Mutating a nanobody against an ASCH domain-containing protein

The target is an ASCH domain-containing protein: MKVLNLIIKQKYFDAILAGRKVQEFREVRPTTIKKLLQLDADGFEVEDEHGNAQPIKYDAIQFYVGYNKDRDSALVEVLGAHCEVFVDADGNPITYEYGKDKGGNPLEWWAEQVVYDLGKVLSHNIRDKSKTI

The starting nanobody, numbered sequentially along its chain: QVQLVESGGGLVQAGGSLRLSCAASRSDDPFDYMGWYRQAPGKQRELVADITIDGITFYADSVKGRFTIARDNAKNTAYLQMNSLKPEDTAVYYCNAGDISAGNPGLWGQGTQVTVSS

The predicted pose of the binder on its target:
């Protein structure tokens, strides 16, 4: 089972456990792209025949609320994933520049996110807050 | 709803410094990320710097070593310290902030002009 480990805010964690939040979203940035999208040997997005970026396939997400060792956590099934591009008011992809190609030209990045469809909560560990000062 | 307000822009000579601020209005909950983009006339918007709620920072190569991003989570405010400014840094600087899990592009400020004269 391939598991993606993610830090999440308590309010979104609670919504997932309550079944109110059935999708998780992770923005693709230069610092996150390697764990979210399939990349070729040159570091570019692997695309399907329609030009869509392909998420790395995960079977579940392990959510943690913060970094404390007694933090709330939950393992949640992933039913599927796809990549979405953010658009402006006119429907055009939102873009920004980061990095340069071999010719020294700026590389264009599309503002995009991976959308994970969440399934069952497979396990959880909810810490007793009454012991925290 | 919540708005982002940039301040601290202006005119400065090359080699000078400016400090930008981006304050969230009336938010009890600090954003997962806050960051800065810039856009010069006739050019595409460029990612400048980003900082997570945990203090993990990211910088564009063009500003690394000269710019420092910081945040005050209690005030839900981000700061961009810009040192050793160059004419090439002239742009409108936009604050961007949001939650990683929210599924939207986050909030954008109205922008603040930075002009670096030679």
């Amino acid at each position: 089972m391939k598991v993606l480990n993610l830090i999440i805010k308590q309010k979104y964690f609670d919504a997932i456990l309550a079944g109110r939040k059935v999708q998780e979203f992770r923005e693709v940035r230069p610092t996150t792209i390697k764990k979210l999208l399939q990349l070729d040997a040159d570091g570019f997005e692997v695309e399907d025949e329609h030009g869509n970026a392909q998420p790395i396939k995960y079977d579940a997400i392990q959510f943690y609320v913060g970094y404390n060792k007694d933090r709330d956590s939950a393992l949640v099934e992933v039913l599927g994933a796809h990549c979405e591009v953010f658009v402006d008011a006119d429907g055009n992809p939102i873009t920004y520049e980061y990095g340069k190609d071999k010719g020294g030209n700026p590389l264009e990045w599309w503002a995009e996110q991976v959308v994970y469809d969440l399934g069952k909560v497979l396990s959880h560990n909810i810490r007793d807050k009454s012991k925290t000062i | 709803q919540v708005q982002l307000v940039e301040s601290g822009g202006g005119l400065v000579q090359a080699g000078g410094s400016l400090r930008l601020s981006c304050a969230a209005s009336r938010s009890d909950d600090p954003f997962d990320y806050m960051g800065w983009y810039r856009q010069a006339p006739g050019k595409q918007r460029e990612l400048v710097a980003d900082i997570t709620i945990d203090g993990i920072t990211f910088y564009a190569d063009s500003v690394k070593g000269r710019f420092t991003i910081a945040r005050d989570n209690a005030k839900n405010t981000a700061y961009l310290q810009m040192n050793s400014l160059k004419p090439e840094d002239t742009a409108v600087y936009y604050c961007n902030a949001g939650d990683i899990s929210a599924g939207n592009p986050g909030l954008w400020g109205q922008g603040t002009q930075v002009t670096v004269s030679s």

All structures and binding changes described here come from computational prediction rather than measurement.

The first candidate, N96E in CDR3, is computed to be unfavorable. The asparagine only grazes target R29, and the glutamate that replaces it sits close to target E27. Repulsion between the two acids probably accounts for the cost.

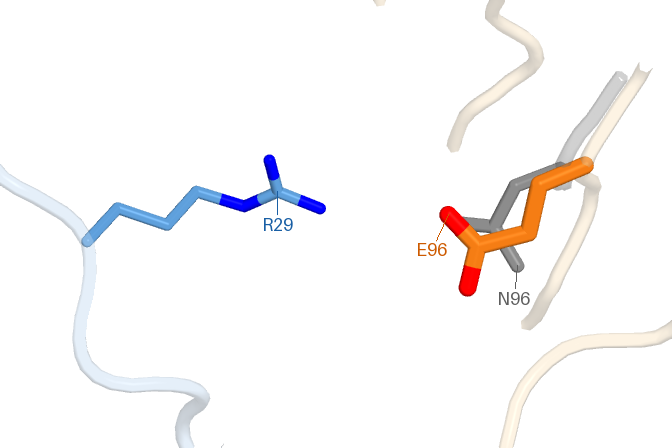
Close-up of N96E near target R29, with the old side chain in gray, the new one in orange and target residues in blue. Here and below, any dashes link polar atoms that lie close in one sampled model; the discussion ignores those that don't recur across predictions.

With D29K in CDR1, the nanobody is expected to be a much weaker binder. D29 forms salt bridges with target K9 and K11, whereas the lysine variant cannot be placed on the target with confidence. Reversing the charge presumably turns two attractions into repulsions.

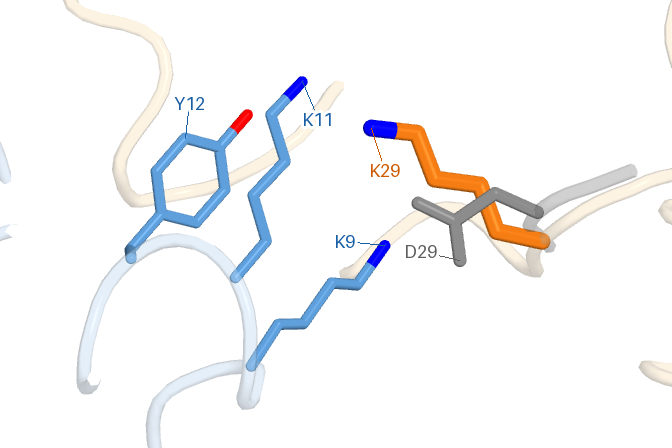
D29K with target K9, K11 and Y12.

D32R, also in CDR1, is computed to be strongly unfavorable. The aspartate rests against target K9, and with arginine there is no reliable model of the complex. A long, positive side chain is likely a poor neighbor for that lysine, though charge and size cannot be separated here.

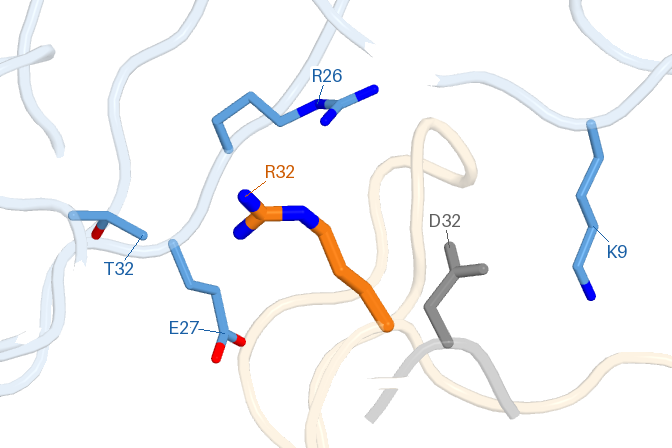
D32R alongside target K9, R26, E27 and T32.

A102P in CDR3 gives a candidate that is expected to bind far more weakly. The alanine makes only glancing contact with target Y12 and F25, too little to explain the loss, and the mutant's binding mode is uncertain. Proline removes a backbone NH and restricts the chain, so it may disturb the shape of the loop.

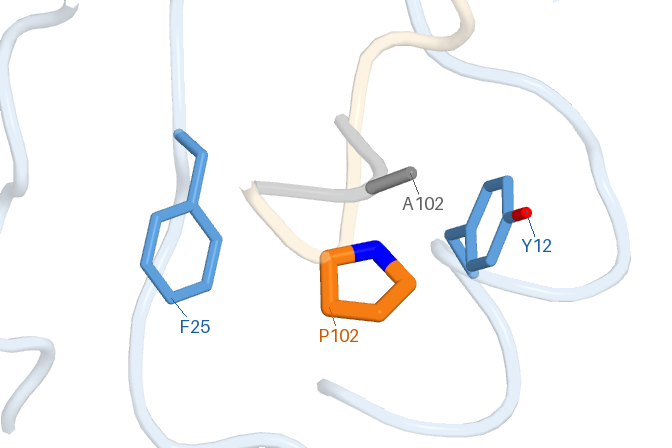
A102P beside target Y12 and F25.

The mutation D29L is computed to be unfavorable. Leucine cannot replace the salt bridges to target K9 and K11, and no dependable pose emerges. The penalty is smaller than with lysine, which suggests that losing the negative charge hurts and introducing a positive one hurts more.

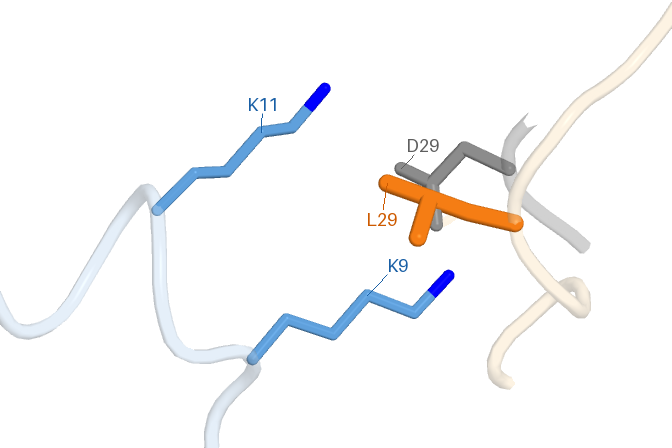
D29L with target K9 and K11.

In CDR2, D50L is expected to make a weaker binder. The aspartate forms a salt bridge with target R29, while leucine simply lies against that arginine. Framework Q44 picks up a hydrogen bond to target T95, but this apparently does not make up for the lost ion pair.

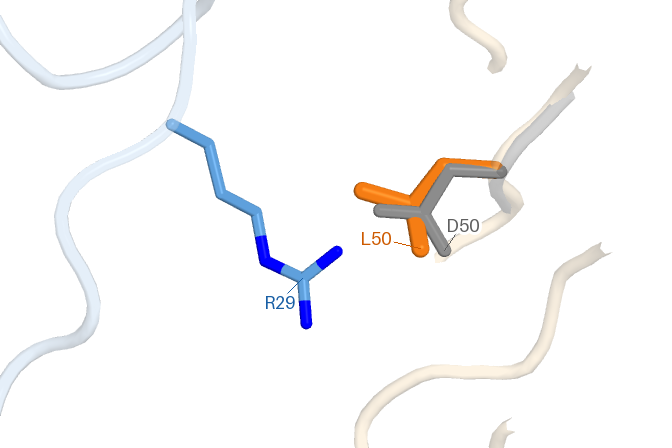
D50L next to target R29.

The computed effect of G103S in CDR3 is unfavorable. The glycine backbone hydrogen-bonds to target Q113, whereas serine loses that bond and leans on target F25. The bond from nanobody Q44 to target T95 appears here too. Glycine may allow a backbone conformation, or a close approach, that a side chain hinders.

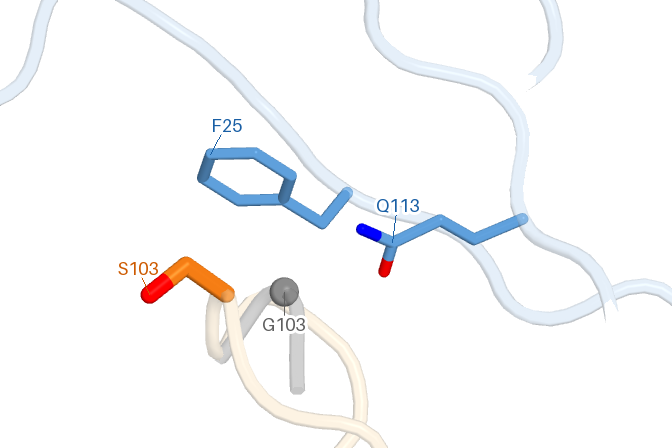
G103S with target F25 and Q113.

S101R, in the same loop, is expected to be a far weaker binder. The serine sits against target Y12, hydrogen-bonds to target E24 and makes a backbone hydrogen bond with target K21. Arginine could in principle pair with E24, but the variant has no convincing bound structure, perhaps because the side chain is too long for the space.

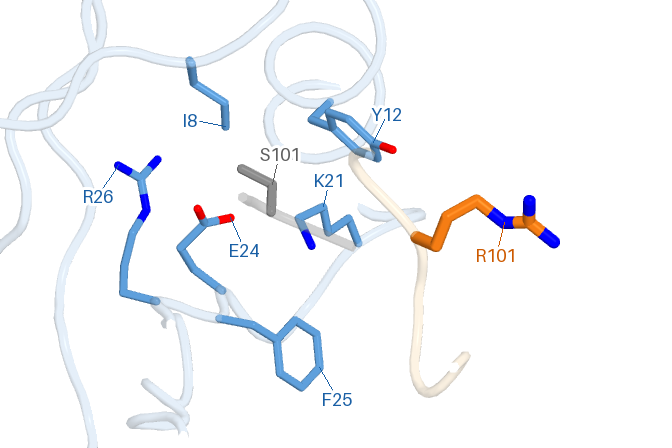
S101R laid onto the working design's pose, among target I8, Y12, K21, E24, F25 and R26.

G103A is computed to be unfavorable. The glycine's backbone bond to target Q113 cannot be checked in the variant, whose placement is uncertain. Since both serine and alanine fall short, the position seems to prefer having no side chain at all.

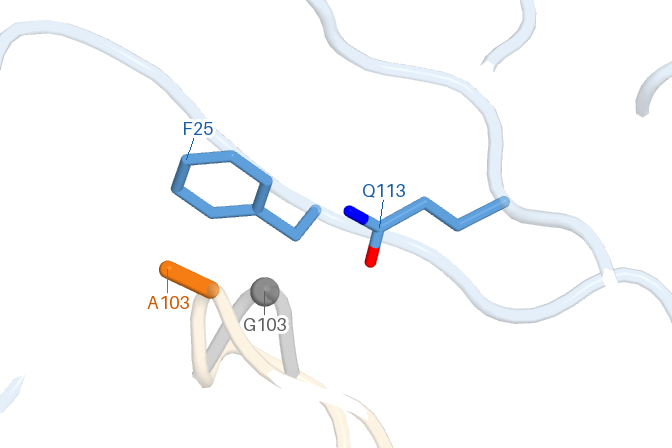
G103A with target F25 and Q113.

For S101Y, the computed change is strongly unfavorable. Tyrosine keeps a hydroxyl but carries it on a large ring, and the serine's contacts with target Y12, K21 and E24 give way to an unreliable model. As with arginine, crowding is a reasonable inference.

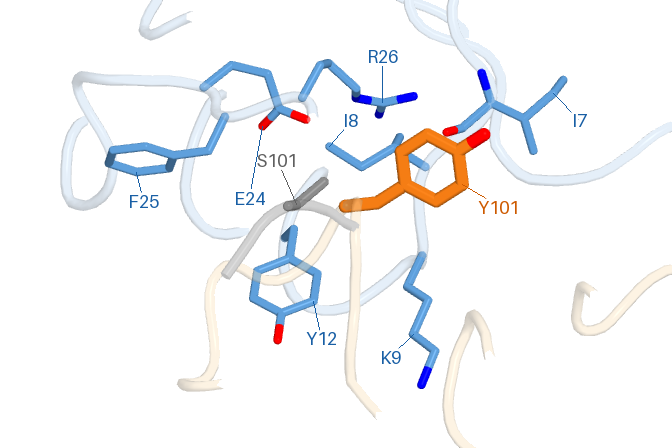
S101Y superimposed on the working design's pose, near target I8, K9, Y12, E24, F25 and R26.

N104H in CDR3 is expected to be a much stronger binder, and it becomes the working design. The asparagine only brushes target F86 and Q113, and histidine does the same while just reaching target E27. Elsewhere, nanobody Y33 now packs against target E27, and Q44 hydrogen-bonds to target T95 and contacts target Y96, while F58 loses touch with target T31. The histidine's own contacts do not explain so large a gain. It may help the whole nanobody settle differently, although the T95 bond is unlikely to be enough, having also appeared with D50L and G103S.

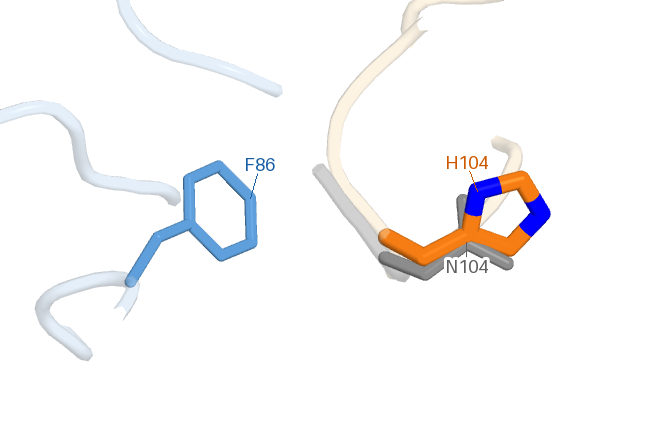
N104H beside target F86.

Added to the N104H design, S101A is computed to be roughly neutral and is not carried forward. In this background the serine hydrogen-bonds to target E24 and R26 and lies against target Y12. Alanine keeps only the Y12 contact, so small size appears to matter more here than the hydrogen bonds.

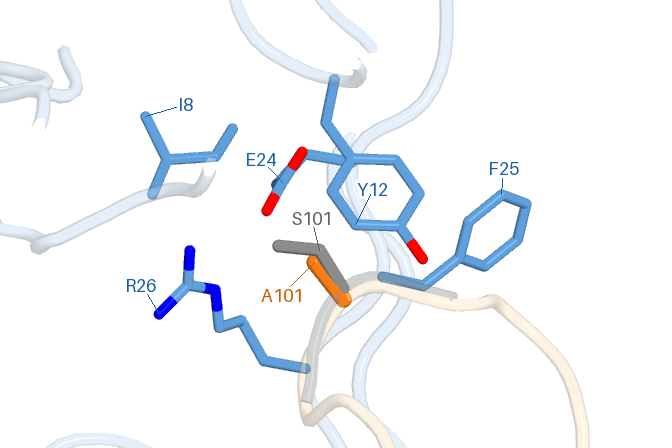
S101A among target I8, Y12, E24, F25 and R26.

The S101H candidate is expected to bind more weakly than the working design. Like alanine, histidine keeps the contact with target Y12 and gives up the bonds to E24 and R26. In addition, nanobody D29 and D99 both lose their salt bridges to target K11, and D99 no longer packs against target K9. The ring seems to be accommodated at the expense of the neighboring charge pairs.

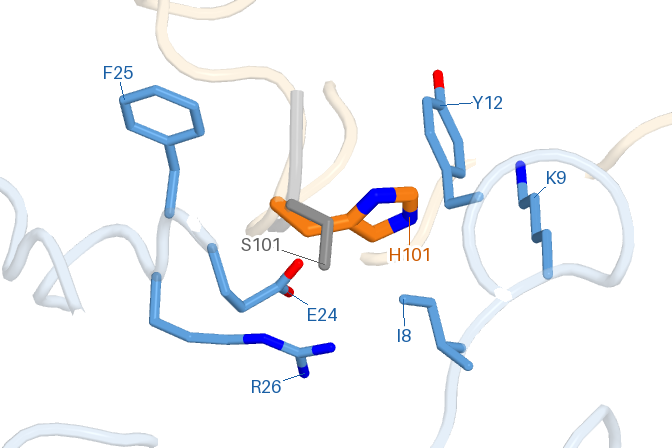
S101H with target I8, K9, Y12, E24, F25 and R26.

S101L is computed to be highly unfavorable. In place of the serine's contacts with target Y12, E24 and R26, the prediction offers no trustworthy complex. Basic, aromatic and aliphatic replacements have all fared poorly while alanine is tolerated, which points to bulk as the shared problem.

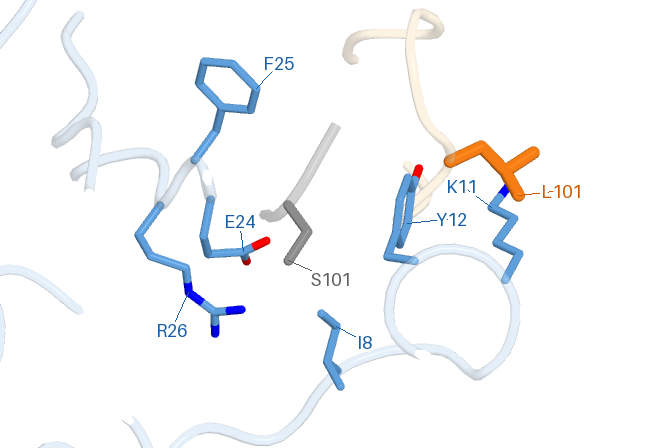
S101L overlaid on the working design's pose, near target I8, K11, Y12, E24, F25 and R26.

Y33D in CDR1 yields a far weaker predicted binder. The tyrosine hydrogen-bonds to target E27 and packs against both E27 and R29, while aspartate retains only the R29 contact. Nanobody I100 also loses its backbone hydrogen bond to E27 and its packing on those same two target residues. New contacts from nanobody L47 to target Y98 and from D50 to target T31 do not compensate. The ring probably supports this part of the interface, and an acid is an unlikely partner for E27.

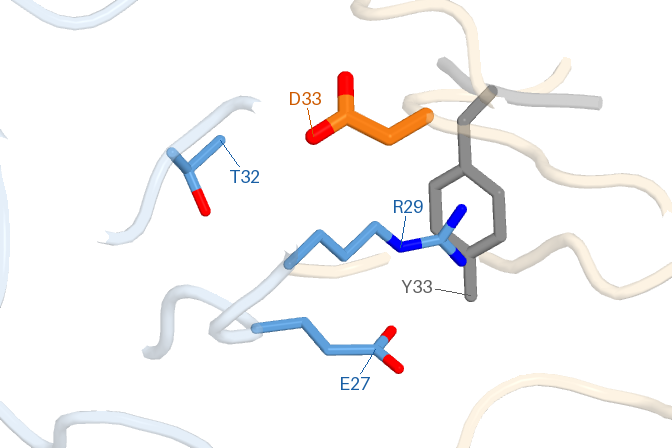
Y33D with target E27, R29 and T32.

I100Y in CDR3 is computed to be favorable and joins N104H in the working design. The isoleucine packs against target R26, E27 and R29, with a backbone-to-backbone hydrogen bond to E27. Tyrosine keeps the R26 and E27 packing and reaches target T32, giving up the R29 contact and the backbone bond. Nanobody Y33 also loses its packing on target E27, D99 its salt bridge to target K11, and S101 its hydrogen bond to target R26. A broad ring with a polar tip may suit this polar surface, but the contacts alone do not account for the improvement.

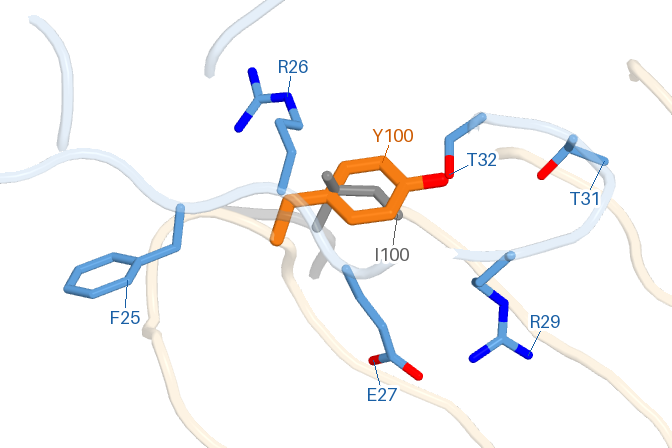
I100Y among target F25, R26, E27, R29, T31 and T32.

The best design overall is I100Y/N104H, which has a confidently modelled interface and is expected to be a much stronger binder than the starting nanobody: QVQLVESGGGLVQAGGSLRLSCAASRSDDPFDYMGWYRQAPGKQRELVADITIDGITFYADSVKGRFTIARDNAKNTAYLQMNSLKPEDTAVYYCNAGDYSAGHPGLWGQGTQVTVSS

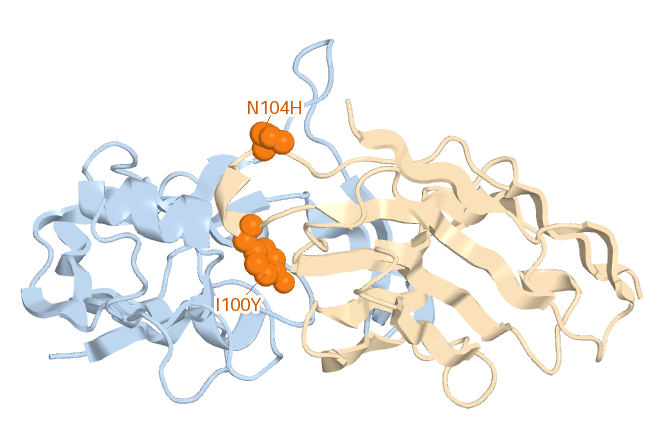
The whole final complex, with the target in pale blue, the nanobody in pale orange and the side chains that differ from the start as orange spheres.

The predictions favor a nanobody that meets this target's basic residues with acids: D29 facing target K9 and K11, and D50 facing target R29. They also favor keeping D32 over arginine, and Y33 as an aromatic hydrogen-bond partner for target E27. In CDR3 they prefer tyrosine at 100, a small serine or alanine at 101 against target Y12, glycine at 103 for the backbone bond to target Q113, and histidine at 104.

Other modelled contacts were never tested by mutation. Nanobody D99 pairs with target K9, D54 hydrogen-bonds to target Y67, and P105 rests on target F86. Framework Y37, Q44, R45 and L47, together with F58 in CDR2, cover the target strand from T95 to Y98.

The changes the predictions disfavor are positive charge at nanobody positions 29 and 32, leucine in place of the acids at 29 and 50, new acids at 33 or 96 near target E27, bulk at 101, proline at 102, and even a small side chain at 103.